# A minibinder for a DUF3135 domain-containing protein

The starting design was a 65-residue minibinder modelled against a DUF3135 domain-containing protein from Alphaproteobacteria. All structures and binding changes below came from computer predictions, with nothing measured at the bench.

Target sequence: MADAYLQKLIWRFPRLEHSILALHRDDPDFRSICEELAIADTARERWKDLPERADEYEKIFERLQDEFLDHLDRKMRAAFVEPFKQRMKDDGRNT

Starting design: SLPESARDAREITRIVEEDPGVVSPEMREMLTTFVHIVSVILEVLARTDARAAAKGLPPASAALQ

Predicted structure:
């Protein structure tokens, strides 16, 4: 069963859909980040008409978005860049 | 880190374009996927910085330091 916050995040970041679904399935820390980010997105929309509160929630959202993107980057490097580097080391042997 | 990934994405793009046979077809697909994801992440950060600047907020990219 897909969590409601996942649909919100995929709507917000449609070009990251596959990555979000894959990491959310397998990574509990990523699941926590996703939930917090979705809650922050809802809060910034709810309070957008109250300037002081809107600014507070926007800062919270941006911090959580940074954590979300940083986690994604670290996982993508491990999945794609590290195998490439290993292949380059193997190709360094004369065959 | 995103700065490392941005550099790696540029280097990988150059290698694959200049030397198409340097990697297997499956490795090429994996590297192309990585380059695409990095470009999307950078686009998200660029939109966030533009939105923050319009509101007078500090750029979100400064928090990555």
């Amino acid at each position: 069963m897909a969590d409601a916050y996942l649909q919100k995040l995929i709507w917000r970041f449609p070009r990251l859909e596959h990555s979000i679904l894959a990491l959310h399935r397998d990574d509990p820390d990523f699941r926590s980040i996703c939930e917090e980010l979705a809650i922050a997105d809802t809060a910034r929309e709810r309070w957008k008409d109250l300037p002081e509160r809107a600014d507070e929630y926007e800062k919270i959202f941006e911090r959580l978005q940074d954590e979300f993107l940083d986690h994604l980057d670290r996982k993508m490097r491990a999945a794609f860049v590290e195998p490439f580097k290993q292949r380059m080391k193997d190709d360094g042997r004369n065959t | 880190s995103l700065p490392e990934s941005a550099r790696d994405a540029r280097e990988i793009t150059r290698i694959v374009e200049e030397d198409p046979g340097v990697v297997s077809p499956e490795m090429r697909e994996m590297l192309t996927t990585f380059v695409h994801i990095v470009s999307v992440i950078l686009e998200v950060l660029a939109r966030t910085d533009a939105r923050a600047a319009a509101k007078g907020l500090p750029p979100a990219s400064a928090a990555l330091q």

The binder's second helix made most of the interface. Its M27, M30, L31 and F34 lay along the target's M76, F80, V81 and F84, while its I41 and L45 met target L69 and its E43 paired with target R15. From the first helix, S5 and D8 made polar contacts around target D73 and R77. Each mutant was compared with its parent, the best design up to that point.

## The hydrophobic face and its edges

Changing M to E at position 27 gave a mutant predicted to bind more tightly. The methionine, early in the second helix, had rested against target F84. Glutamate kept that contact and added a salt bridge to target R87, which also formed a hydrogen bond with the backbone of binder V22. Engaging R87 may have helped in this background, although contacts shifted elsewhere too. This mutant became the parent.

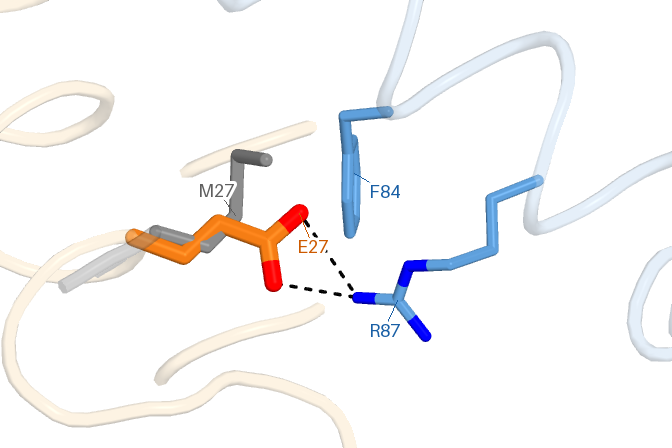
M to E at position 27 beside target F84 and R87, with the old binder laid onto the new pose, the old side chain gray, the new one orange and target residues blue. The close-ups each come from a single predicted structure, whose polar contacts are dashed; a bond that most other predictions lack is treated as absent in the text.

F to H at position 34 was predicted to be harmful and was dropped. From the middle of the second helix, phenylalanine had touched target M76, R77 and V81. Histidine lost M76, suggesting that a smaller, more polar ring suited this largely greasy site less well.

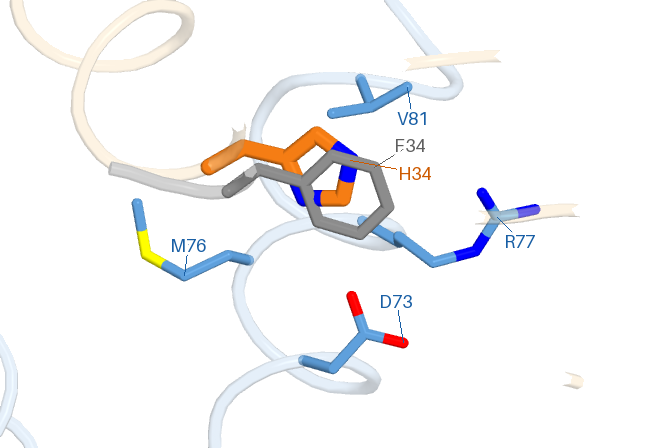
F to H at position 34, with target D73, M76, R77 and V81.

S to Q at position 1, together with R to H at position 51, left predicted binding about the same. At the binder's N terminus, serine had only grazed target R77, and glutamine merely brushed it and its neighbours. Far along the second helix, H51 made a hydrogen bond to target E58 where arginine had had no stable partner. Neither mutation was kept.

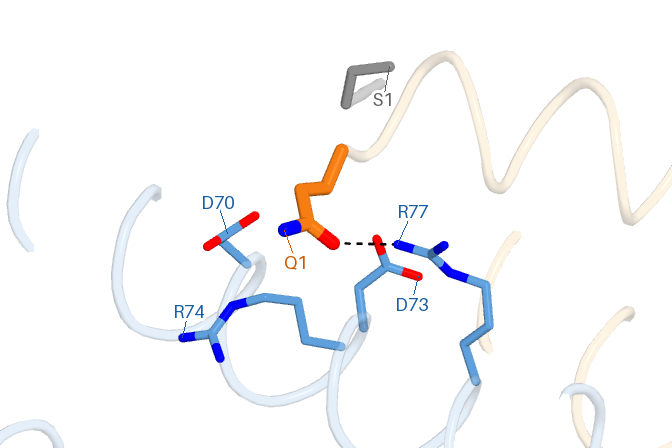
S to Q at position 1, near target D70, D73, R74 and R77.

With F to L at position 34, the design was predicted to bind far more weakly. The mutant could not be placed reliably on the target, so the fate of the contacts with target M76, R77 and V81 was unknown. Hydrophobic character alone seemed insufficient here, and the parent stayed.

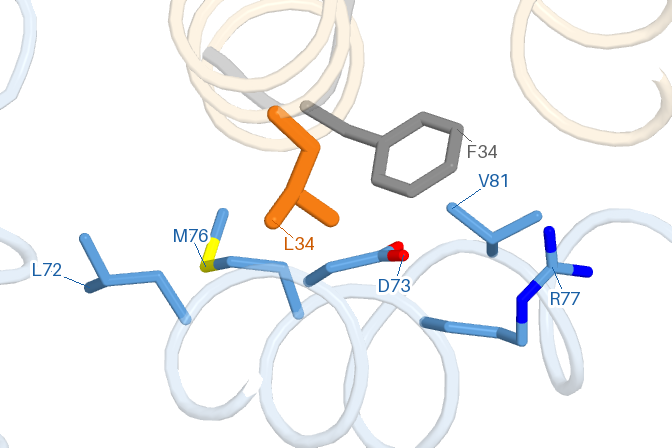
F to L at position 34, laid onto the parent's pose among target L72, D73, M76, R77 and V81.

The pair I to A at position 15 and H to F at position 36 was predicted to be harmless, but brought no gain and was set aside. Neither side chain at position 15, in the first helix, held a lasting contact. In the second helix, F36 lay against target R15 and L16, where histidine had only skimmed R15, but binder L31 lost target V81 and F84.

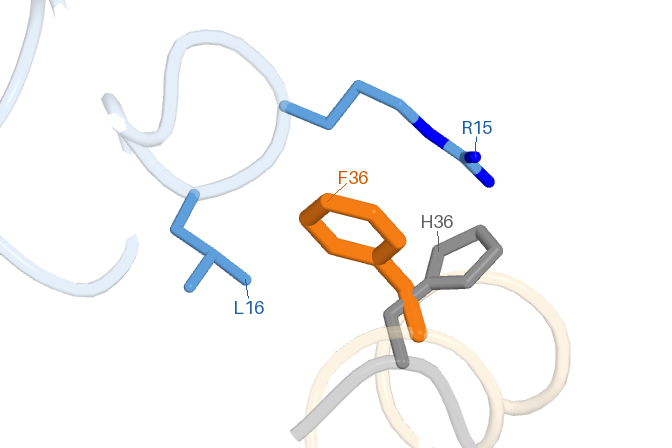
H to F at position 36, beside target R15 and L16.

F to V at position 34 was predicted to be very harmful and was rejected. As with leucine, no dependable binding pose emerged. Valine is short and branches close to the backbone, so it plausibly could not cover the target surface from M76 to V81 as the ring had.

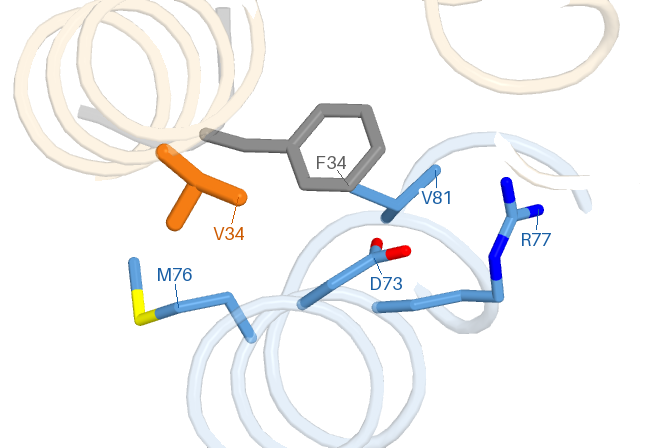
F to V at position 34, overlaid on the parent's pose with target D73, M76, R77 and V81.

A mutant combining L to M at position 31 with I to S at position 37 was predicted to bind much more weakly and was discarded. Binder M31 kept target F84 and traded V81 for F80. Binder I37 had pressed against target M76, which serine scarcely reached. Losing hydrophobic bulk midway along the second helix was a plausible cause, but neither mutation was tested alone.

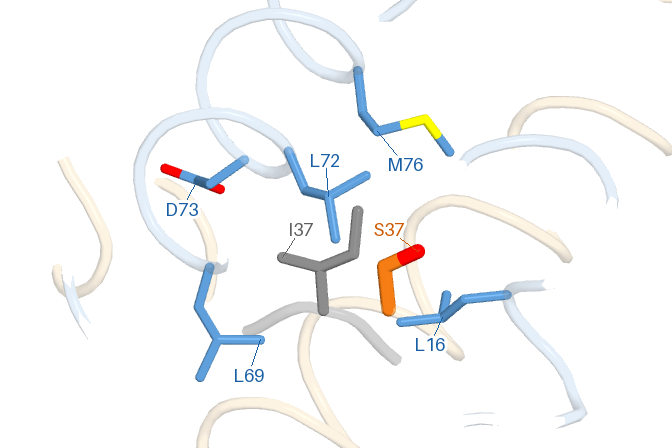
I to S at position 37, with target L16, L69, L72, D73 and M76.

E to Y at position 27 plus V to Y at position 44 was predicted to be strongly harmful. In the parent, E27 had met target F84 and R87, and V44 had touched target L69. The mutant had no trustworthy pose, so contacts could not show whether lost charge or crowding by a tyrosine mattered. The parent was retained.

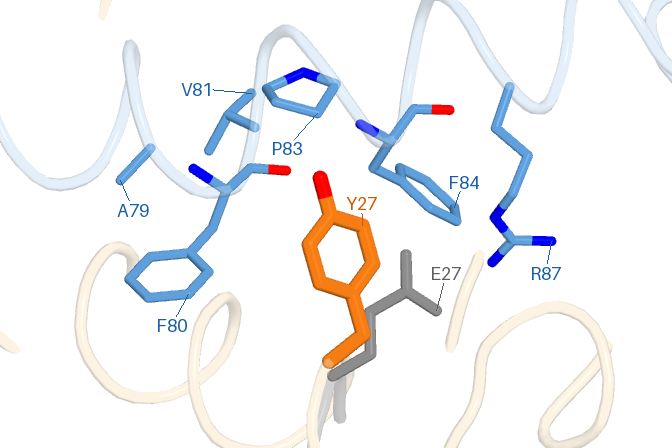
E to Y at position 27, laid onto the parent's pose near target F80, P83, F84 and R87.

## The acidic stretch

Predicted binding was essentially unchanged by R to N at position 51. Neither side chain held on to the target in this background, which fitted the indifferent result for the earlier mutant carrying histidine here. Arginine stayed.

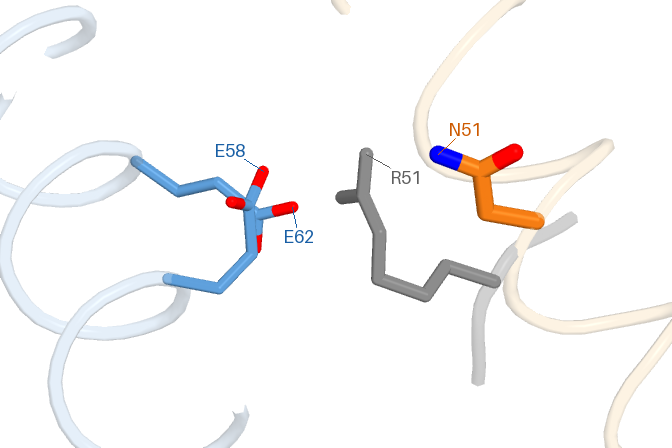
R to N at position 51, near target E58 and E62.

I to R at position 41 was predicted to be helpful. This second-helix isoleucine had sat against target L69 and D73. Arginine still lay along L69, and it formed salt bridges with target D66, D70 and D73. Its long stem and positive tip probably suited a leucine bordered by acids. Elsewhere, binder I12 gained target F80 and F84 while binder L31 and I37 gave up contacts. The mutant, carrying E27 and R41, became the parent.

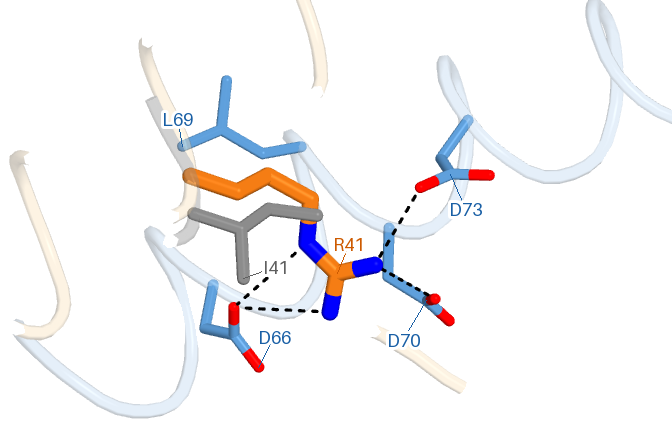
I to R at position 41, among target D66, L69, D70 and D73.

## Around target M76 and F84

The mutant with F to G at position 34 was predicted to bind more weakly and was not kept. Phenylalanine had covered target M76 and V81, whereas glycine hardly met M76, and binder S5 lost its hydrogen bond to target R77. Binder L31 and I37 regained contacts, perhaps cushioning the loss of the ring. The penalty was smaller than for leucine or valine, but the parent differed, and the contacts did not settle why.

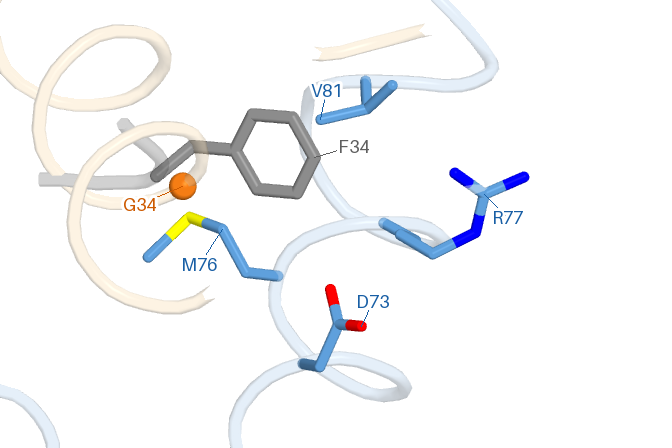
F to G at position 34, with target D73, M76, R77 and V81.

I to V at position 15 was predicted to be neutral. The shorter side chain kept target T95 and let go of F84, so that contact appeared dispensable. The parent kept its isoleucine.

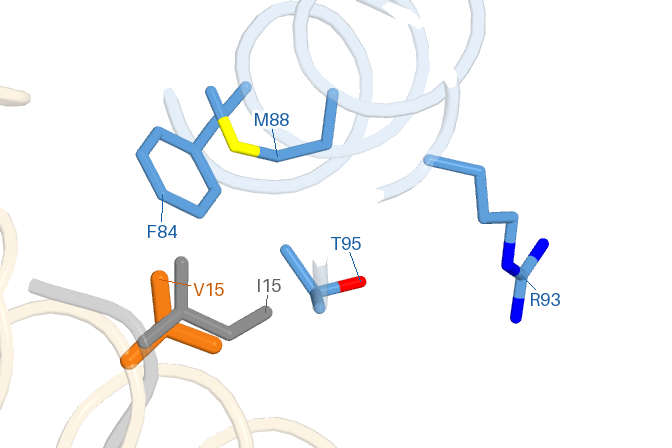
I to V at position 15, near target F84, M88, R93 and T95.

## The charged patches

Introducing H to D at position 36 and R to E at position 47 produced a design predicted to bind more tightly. Binder R47 had stood close to the like charge of target R12, and glutamate turned that encounter into a salt bridge. Binder D36 stayed against target R15 but lost histidine's contact with L16. Along the same helix, binder E43 gained a salt bridge to target R15, and binder V40 and V44 picked up target L16 and F13. A more acidic face probably complemented this basic patch, although the gain could not be assigned to either mutation alone. Both were carried forward.

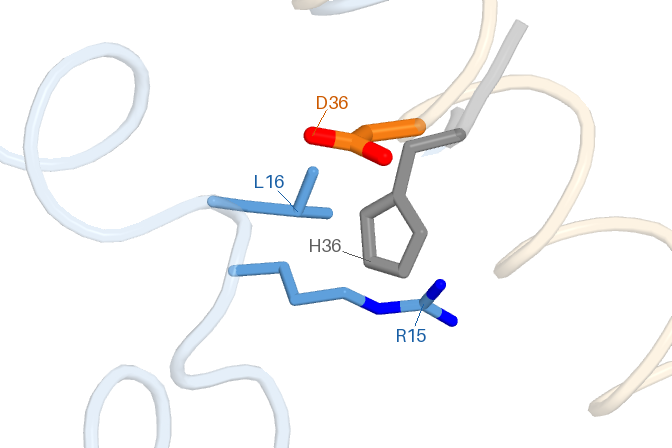
H to D at position 36, beside target R15 and L16.

Together, S to R at position 5 and R to N at position 41 were predicted to be very harmful. Binder S5 had made hydrogen bonds to target D73 and R77, and arginine replaced them with salt bridges to D70 and D73. Binder N41 kept only target L69, losing the bridges to D66, D70 and D73. The new charge on the first helix apparently did not replace the one removed from the second, though it might also have done harm itself. Neither was adopted.

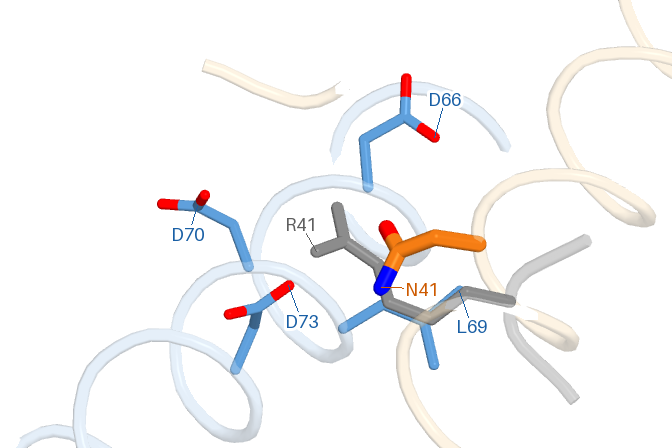
R to N at position 41, with target D66, L69, D70 and D73.

## The first helix and the turn into the second

V to I at position 23 made no appreciable difference to predicted binding. In the loop between the helices, valine had touched target F84, and isoleucine reached F80 as well. Binder I15 lost target F84, possibly offsetting the addition, and the parent stood.

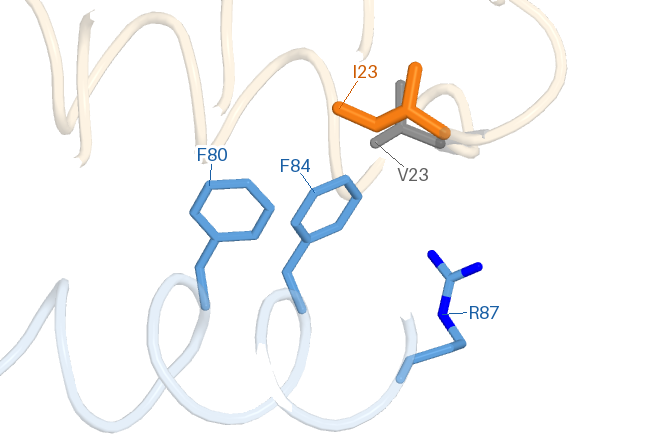
V to I at position 23, near target F80, F84 and R87.

E to W at position 4 was predicted to be harmless, without improving on the parent. Near the start of the first helix, glutamate had paired with target R77 while lying close to the like charge of target E82. Tryptophan made no persistent contact, so an attraction and a repulsion may have vanished together. Glutamate remained.

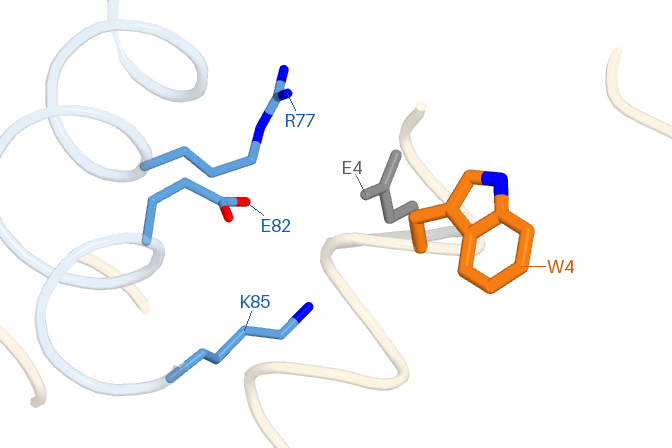
E to W at position 4, with target R77, E82 and K85.

With E to I at position 11, the design was predicted to bind about as tightly as before. Isoleucine settled against target T95, which glutamate had only grazed. That residue ends the target chain and may have been too mobile to offer much. The mutation was left out.

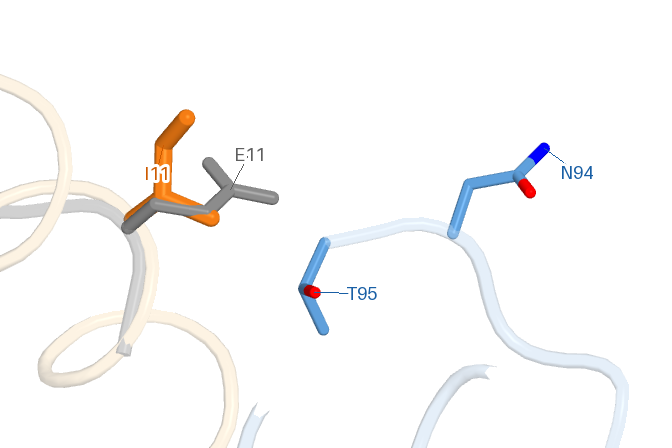
E to I at position 11, beside target N94 and T95.

E to M at position 27, restoring the starting residue, was predicted to be neutral. Glutamate had touched target F80 and formed a salt bridge with R87, while methionine lay against F80, F84 and R87. The extra packing may have balanced the lost bridge, and glutamate's earlier advantage seemed to depend on the rest of the design. The parent kept E27.

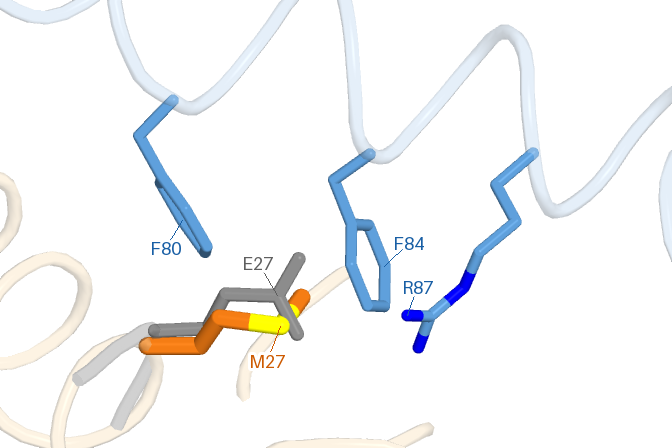
E to M at position 27, with target F80, F84 and R87.

## The interface as a whole

The best design carried M to E at position 27, H to D at position 36, I to R at position 41 and R to E at position 47. It was predicted to bind far more tightly than the start, with a confidently modelled interface.

Final design: SLPESARDAREITRIVEEDPGVVSPEEREMLTTFVDIVSVRLEVLAETDARAAAKGLPPASAALQ

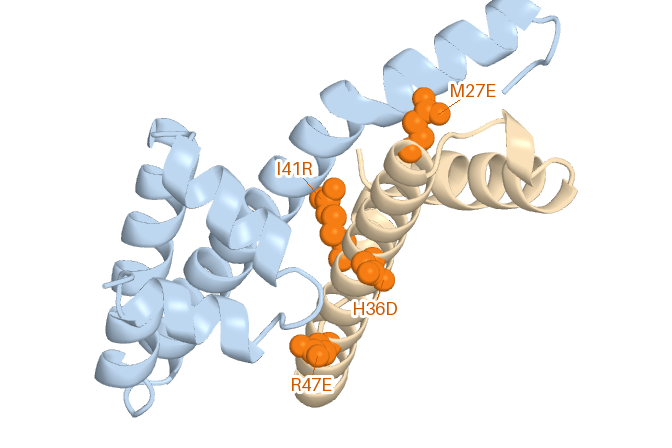
The final complex, with the target pale blue, the binder pale orange and side chains that differ from the start as orange spheres.

The predictions favored a hydrophobic centre flanked by matched charges. Binder position 34 did best as phenylalanine against target M76, R77 and V81, with nonpolar I12, M30, L31, I37, V40 and V44 of the binder covering the surrounding surface. Arginine was favored at position 41, facing target D66, D70 and D73, as were acids at positions 36 and 47, tested together, facing target R15 and R12. Position 27 ultimately accepted glutamate or methionine, and the changes tried at positions 1, 4, 11, 15, 23 and 51 mattered little.

The predictions disfavored replacing binder F34, even with leucine or valine. They also went against the paired changes that put serine at 37 with methionine at 31, tyrosines at 27 and 44, or asparagine at 41 with arginine at 5.